# Tuning a minibinder against a Stenotrophomonas DUF3106 protein

The starting design is an 83-residue helical minibinder set against a DUF3106 domain-containing protein from Stenotrophomonas. All structures and outcomes here are computed rather than measured, with each effect drawn from comparing predicted interfaces.

Target sequence: MGALGLNIPACAWEQLSEAQRESLLAPLRDRWNSADAGQRQRMLSHGQRWQTMSPEERDKARRGLRRFEHMSPEQREQARALFGQMRELPPAQRDALRERWSQMTPEQRKDWVRDNPPPAKPR

Starting binder: MKSIEEIAEELKKRIKSISPEDAIEFAEMVFYAFVEIVEKYDLSRDEAKELFNLVRAAIAERAEGNKEAKKEANFFIGVYIHP

The binder's second and fourth helices lay Phe31, Val35, Val38, Phe76 and Tyr80 across a nonpolar surface formed by the target's Phe68, Met71, Leu82, Phe83 and Met86. Its third helix also reaches target Phe68, and salt bridges to target arginines lie around this patch. Each variant is built on, and compared with, the best design so far, called the working design.

## 1. Aspartate 46 to tyrosine, phenylalanine 76 to leucine

Once these substitutions are introduced, the design is predicted to bind far more weakly. Binder Asp46 only grazes the target, whereas Tyr46 packs against and hydrogen-bonds to target Arg67. In helix 4, however, Phe76 spans the target's Leu82, Phe83 and Met86, and leucine keeps only Phe83. The binder also shifts. Lost nonpolar coverage may outweigh the new bond, though the two effects cannot be separated.

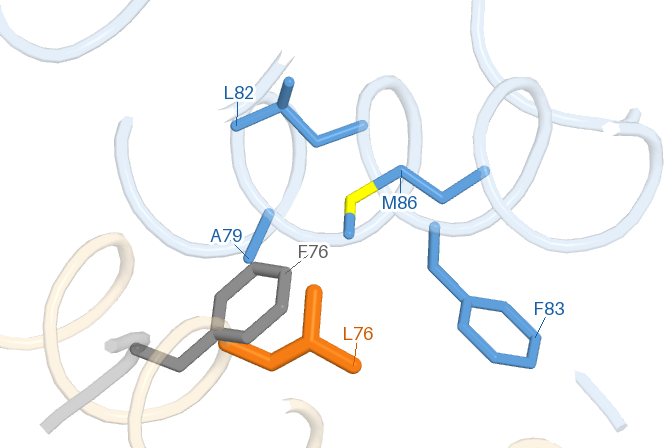
Phenylalanine 76 to leucine, with the old side chain gray, the new one orange, and target Ala79, Leu82, Phe83 and Met86 blue. The close-ups each come from a single predicted structure, whose polar contacts are dashed; the text counts only contacts that most of the models share.

## 2. Valine 35 to alanine, arginine 45 to serine

Against the working design, this pair is computed to be far worse. In helix 2, alanine scarcely reaches the target Met71 that valine rests on. In helix 3, serine retains arginine's contact with target Phe68 but loses Gly64. Both side chains shrink, plausibly leaving the interface underfilled.

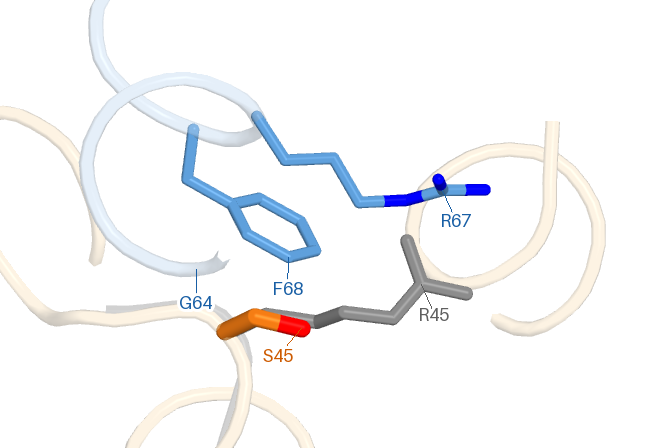
Arginine 45 to serine near target Gly64, Arg67 and Phe68, with the old binder overlaid on the new pose.

## 3. Arginine 45 to phenylalanine, tyrosine 80 to leucine

These substitutions probably leave the binder holding the target less tightly, according to the prediction. Binder Arg45 and Tyr80 both lie against target Phe68, and Tyr80 also covers Met71. Their replacements merely brush the target, and the pose moves. A hydrophobic side chain presumably helps only if its shape lets it reach the surface.

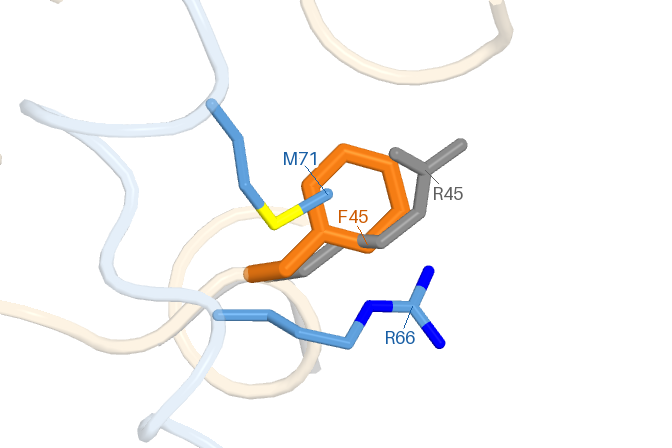
Arginine 45 to phenylalanine near target Arg66 and Met71, with the old binder overlaid on the new pose.

## 4. Alanine 27 to methionine, phenylalanine 76 to asparagine

This pair greatly weakens predicted binding. The variant cannot be placed reliably, so its contacts are unknown. Binder Ala27 sits at the edge of target Phe83, where methionine might crowd the surface. Asparagine at 76 would offer a small polar amide to a greasy patch. Either could be responsible.

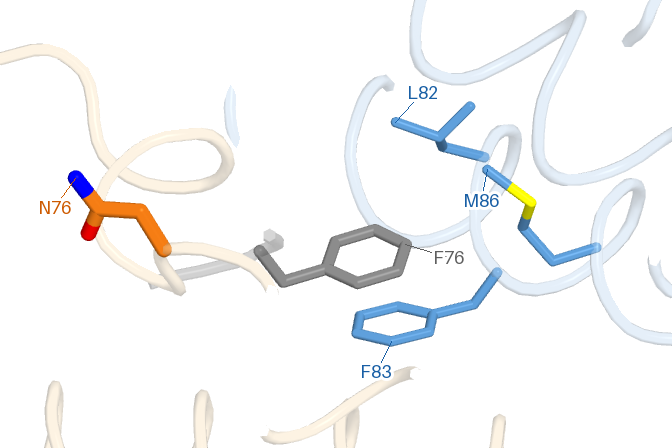
Phenylalanine 76 to asparagine near target Leu82, Phe83 and Met86, with the variant overlaid on the earlier pose.

## 5. Glutamate 6 to asparagine

The short version for this substitution: much worse binding is expected. Binder Glu6, in helix 1, lies near the like-charged target Asp36, while asparagine makes no lasting contact. The binder shifts, separating its Val35 from target Met71 and its Arg45 from target Phe68. The local contacts do not explain why removing an apparent repulsion costs so much.

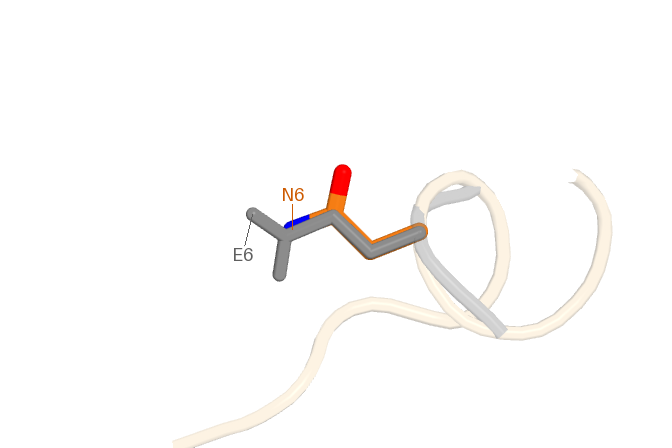
Glutamate 6 to asparagine, with the old binder overlaid on the new pose and no target residue close enough to draw.

## 6. Glutamate 25 to asparagine, phenylalanine 75 to tyrosine

Carrying these substitutions, the modelled complex appears about as stable as the working design's. Asn25 gives up glutamate's salt bridge to target Arg87. Tyr75 still lies against target Arg98 and adds a hydrogen bond to its backbone, but loses phenylalanine's packing on target Trp101. Gains and losses may cancel, and neither substitution is kept.

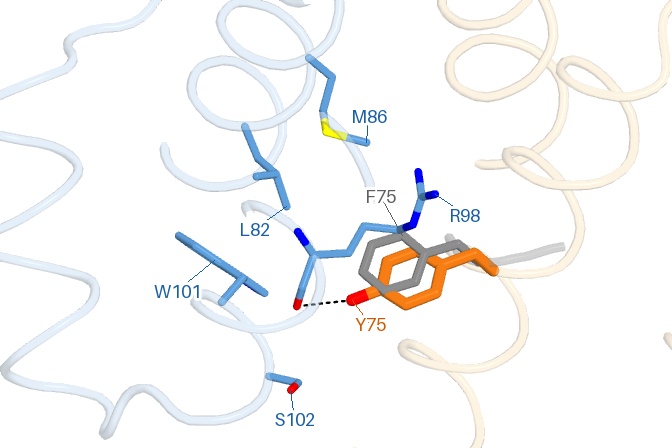
Phenylalanine 75 to tyrosine beside target Leu82, Met86, Arg98, Trp101 and Ser102.

## 7. Glutamate 6 to leucine

Once leucine is introduced here, the design becomes a far weaker binder in the prediction. Like asparagine, it removes the charge near target Asp36 and finds no stable partner. The pose changes, and binder Glu39 loses its hydrogen bond to the target's Met71 backbone. With polar and nonpolar replacements faring alike, Glu6 may matter indirectly, perhaps by supporting the binder's fold.

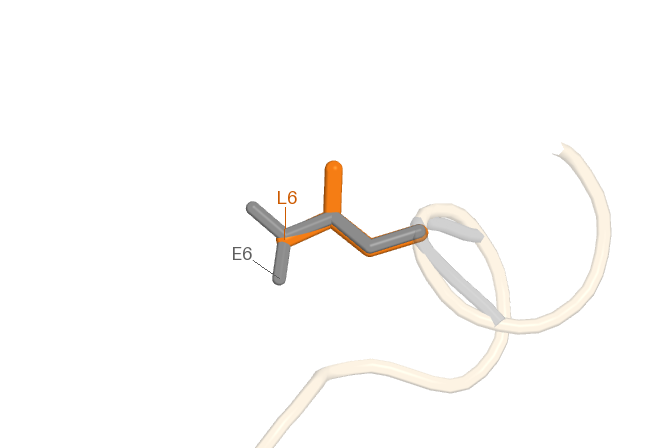
Glutamate 6 to leucine, with the old binder overlaid on the new pose and no target residue within drawing range.

## 8. Tyrosine 80 to leucine

Tested alone against the working design, this substitution gives far worse computed binding. Tyrosine in helix 4 bridges the target's Phe68 and Met71, while leucine holds only Met71. The binder moves, and its Glu39 loses contacts with target His70 and Met71. A broad, flat ring seems better suited to covering both nonpolar partners.

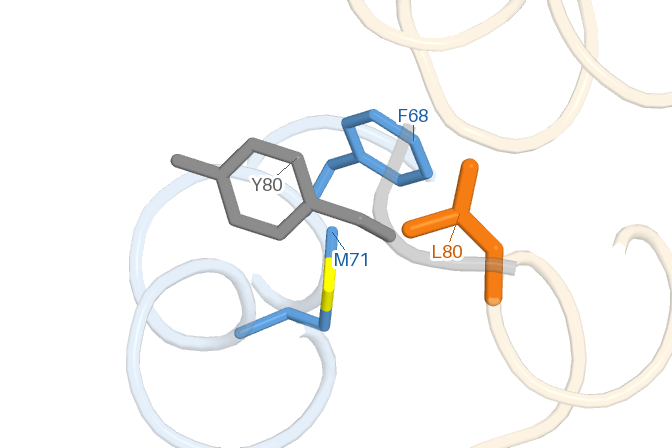
Tyrosine 80 to leucine beside target Phe68 and Met71.

## 9. Alanine 48 to tryptophan

The prediction is that tryptophan probably leaves the binder gripping the target far less tightly. Binder Ala48, in helix 3, sits directly against target Phe68, and with tryptophan no dependable pose emerges. Where a methyl group already reaches the target, a double ring likely has no room.

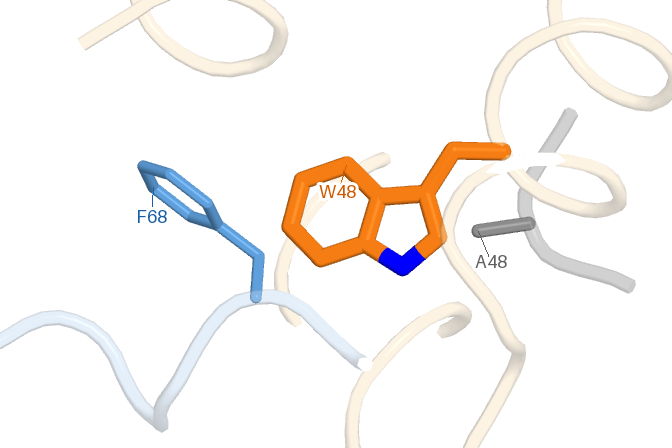
Alanine 48 to tryptophan beside target Phe68.

## 10. Glutamate 47 to histidine

This substitution sharply weakens modelled binding. Binder Glu47, in helix 3, forms a salt bridge with target Arg42. Histidine makes no persistent contact, and the binder is displaced. The loss of negative charge or the added ring could matter, so the broken bridge need not be the cause.

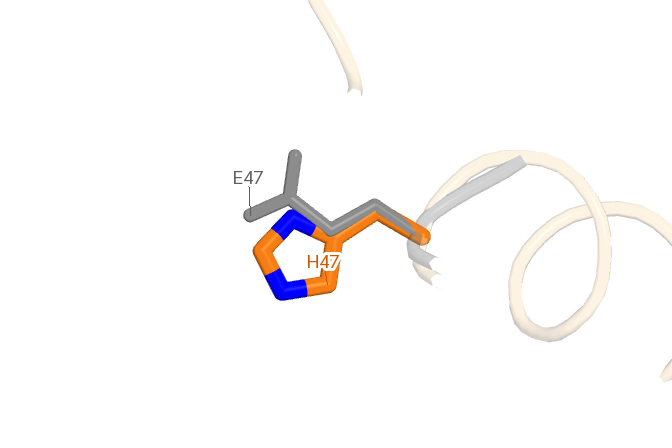
Glutamate 47 to histidine, with the old binder overlaid on the new pose and no target residue near enough to show.

## 11. Glutamate 39 to phenylalanine, serine 44 to glutamine

In short, much worse binding is predicted for this pair. Binder Glu39 packs against target His70, hydrogen-bonds to the Met71 backbone and forms a salt bridge with Arg76. Phenylalanine touches the target's Phe68, Glu69 and His70 but can make neither polar bond. In the binder's loop, Gln44 keeps serine's contact with target Leu65. Position 39 is therefore the likelier cause, although it is not isolated.

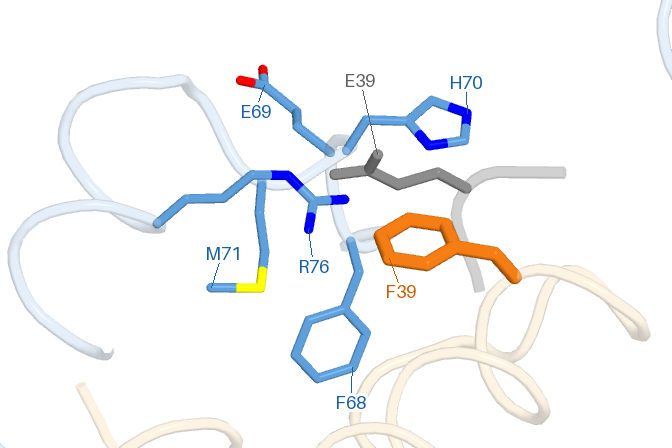
Glutamate 39 to phenylalanine among target Phe68, Glu69, His70, Met71 and Arg76.

## 12. Isoleucine 4 to leucine, isoleucine 24 to leucine

With these substitutions, the predicted complex appears less stable than the working design's. Leu4 loses isoleucine's contact with target Arg42. Leu24 keeps the target's Met86 and Arg87 but trades Arg94 for Phe83. The pose shifts, drawing binder Phe31 and Val35 off target Met71. Even moving a side chain's branch point can apparently alter the fit.

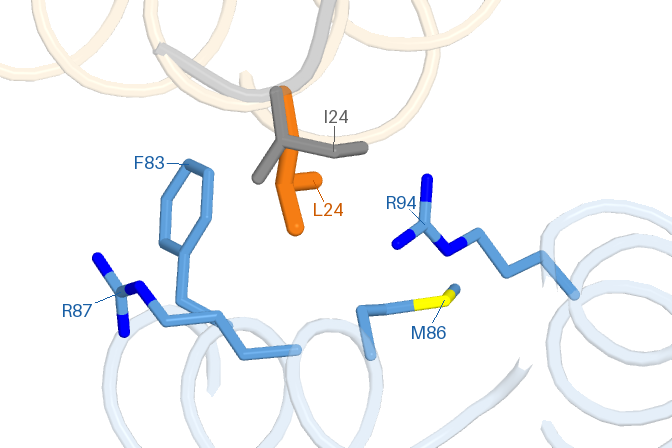
Isoleucine 24 to leucine near target Phe83, Met86, Arg87 and Arg94, with the old binder overlaid on the new pose.

## 13. Glutamate 68 to valine

Once valine is introduced, the design is expected to be a much weaker binder. Binder Glu68, in helix 4, rests against target Pro91. Valine has no consistent contact, and binder Phe75 also leaves target Trp101. A short, uncharged side chain that is a poor helix former may be ill suited to this spot near the target's Arg94 and Arg98.

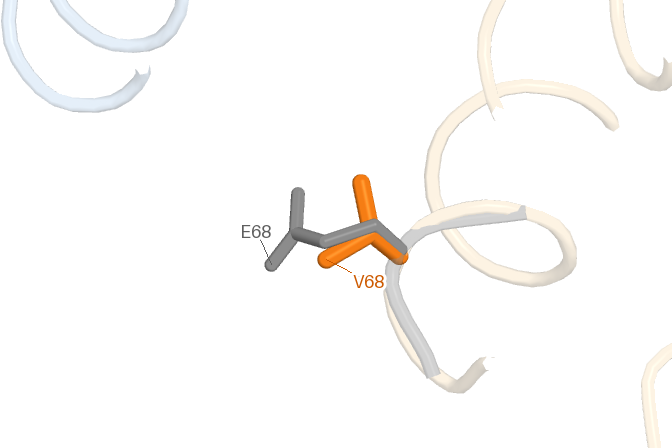
Glutamate 68 to valine, with the old binder overlaid on the new pose and no target residue close enough to appear.

## 14. Glutamate 47 to aspartate

Set against the working design, this substitution gives better predicted binding. The shorter acid loses the salt bridge to target Arg42 and makes no regular contact in its place, so the contacts do not explain the gain. Histidine loses the same bridge and fares far worse, suggesting that charge or size matters more than that particular pairing. Asp47 joins the working design.

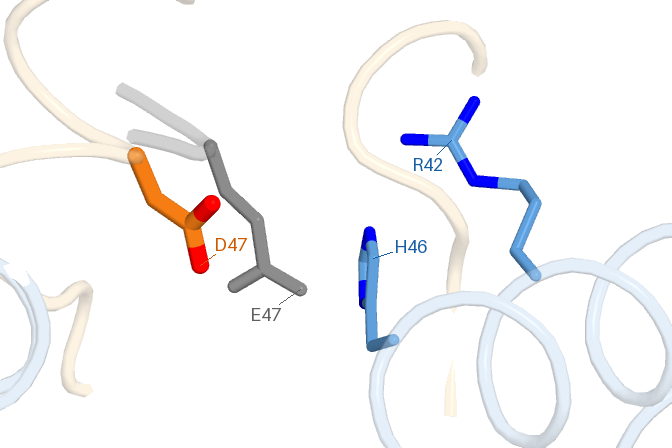
Glutamate 47 to aspartate near target Arg42 and His46.

## 15. Phenylalanine 76 to isoleucine

Isoleucine probably leaves the design binding far less tightly, as modelled. It keeps target Phe83 and gains Ala79, but lets go of Leu82 and Met86. The binder shifts, and its Phe31 and Val35 come away from target Met71. Like leucine, this branched side chain may lack the reach to fill the site.

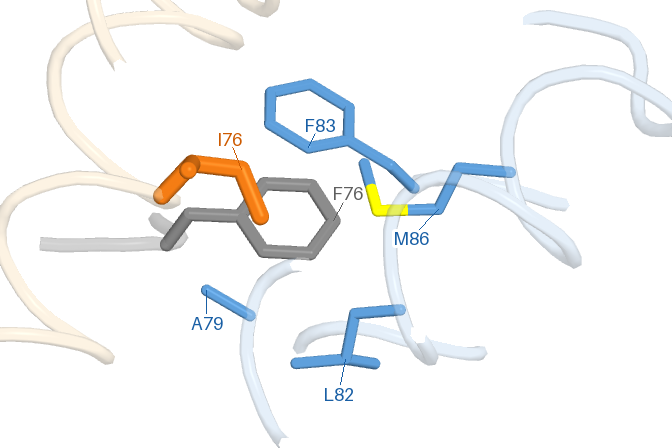
Phenylalanine 76 to isoleucine beside target Ala79, Leu82, Phe83 and Met86.

## 16. Phenylalanine 76 to methionine, tyrosine 80 to phenylalanine

This pair improves predicted binding. Met76 exchanges target Met86 for Ala79 while retaining Phe83 and Leu82, the latter being a contact that leucine and isoleucine both lose. Its long, flexible chain may follow this surface more closely. Phe80 sheds tyrosine's hydroxyl but still covers the target's Phe68 and Met71.

Elsewhere, binder Glu72 now packs on target Met86 and binder Glu68 pairs with target Arg98, although two backbone hydrogen bonds to the target disappear. Neither substitution can be credited alone, and both enter the working design.

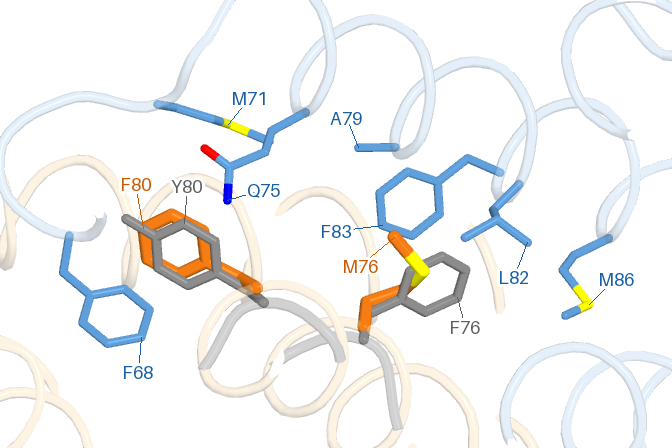
Phenylalanine 76 to methionine and tyrosine 80 to phenylalanine among target Phe68, Met71, Gln75, Ala79, Leu82, Phe83 and Met86.

## 17. Leucine 43 to phenylalanine, glutamate 72 to methionine

Put briefly, the prediction for this pair is likely no change. Phe43, in the binder's loop, only skims target Phe68, much as leucine does. Met72 keeps target Met86 and adds Phe83 but gives up glutamate's salt bridge to Arg98. Extra packing may offset the lost charge pair, and neither substitution is carried forward.

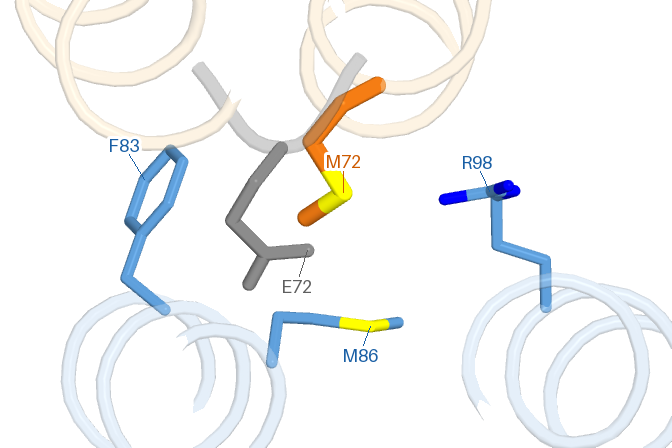
Glutamate 72 to methionine beside target Phe83, Met86 and Arg98.

## The resulting design

The best design is variant 16, which differs from the start by Asp47, Met76 and Phe80. It is predicted to bind far better than the starting design, with a confidently modelled interface.

Final binder: MKSIEEIAEELKKRIKSISPEDAIEFAEMVFYAFVEIVEKYDLSRDDAKELFNLVRAAIAERAEGNKEAKKEANFMIGVFIHP

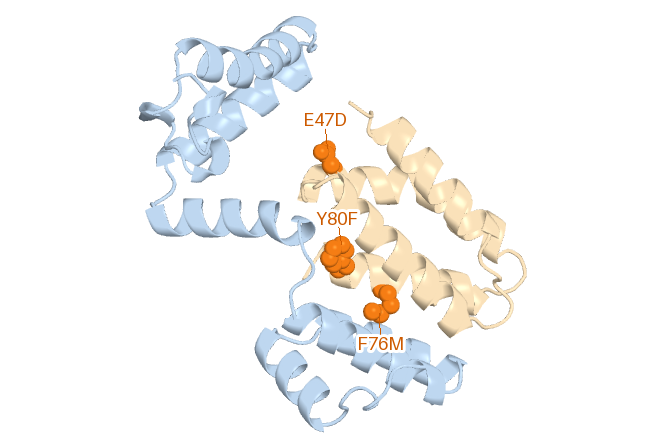
The final complex, with the target pale blue, the binder pale orange and the changed side chains as orange spheres.

## What this target wants from a binder

The predictions favor continuous nonpolar coverage of the target's Phe68, Met71, Leu82 and Phe83. On the binder, that means Phe31, Val35 and Val38 in helix 2, an aromatic ring at 80, and a side chain at 76 that reaches target Leu82, with Met76 and Phe80 the best pairing tried. Beside target Phe68, they favor keeping the long Arg45 and the small Ala48.

Around this patch, the favored design places binder Glu39 against target Arg76, Glu25 and Glu28 against Arg87, and Glu68 and Glu72 against Arg98, though the acids at 25 and 72 can be lost in paired substitutions with little predicted change. Glu6 and Asp47 are also preferred, for reasons their contacts do not reveal.

The predictions argue against branched or polar side chains at binder position 76, leucine at 80, tryptophan at 48, and replacing the acids at 6, 39, 47 or 68 with uncharged residues.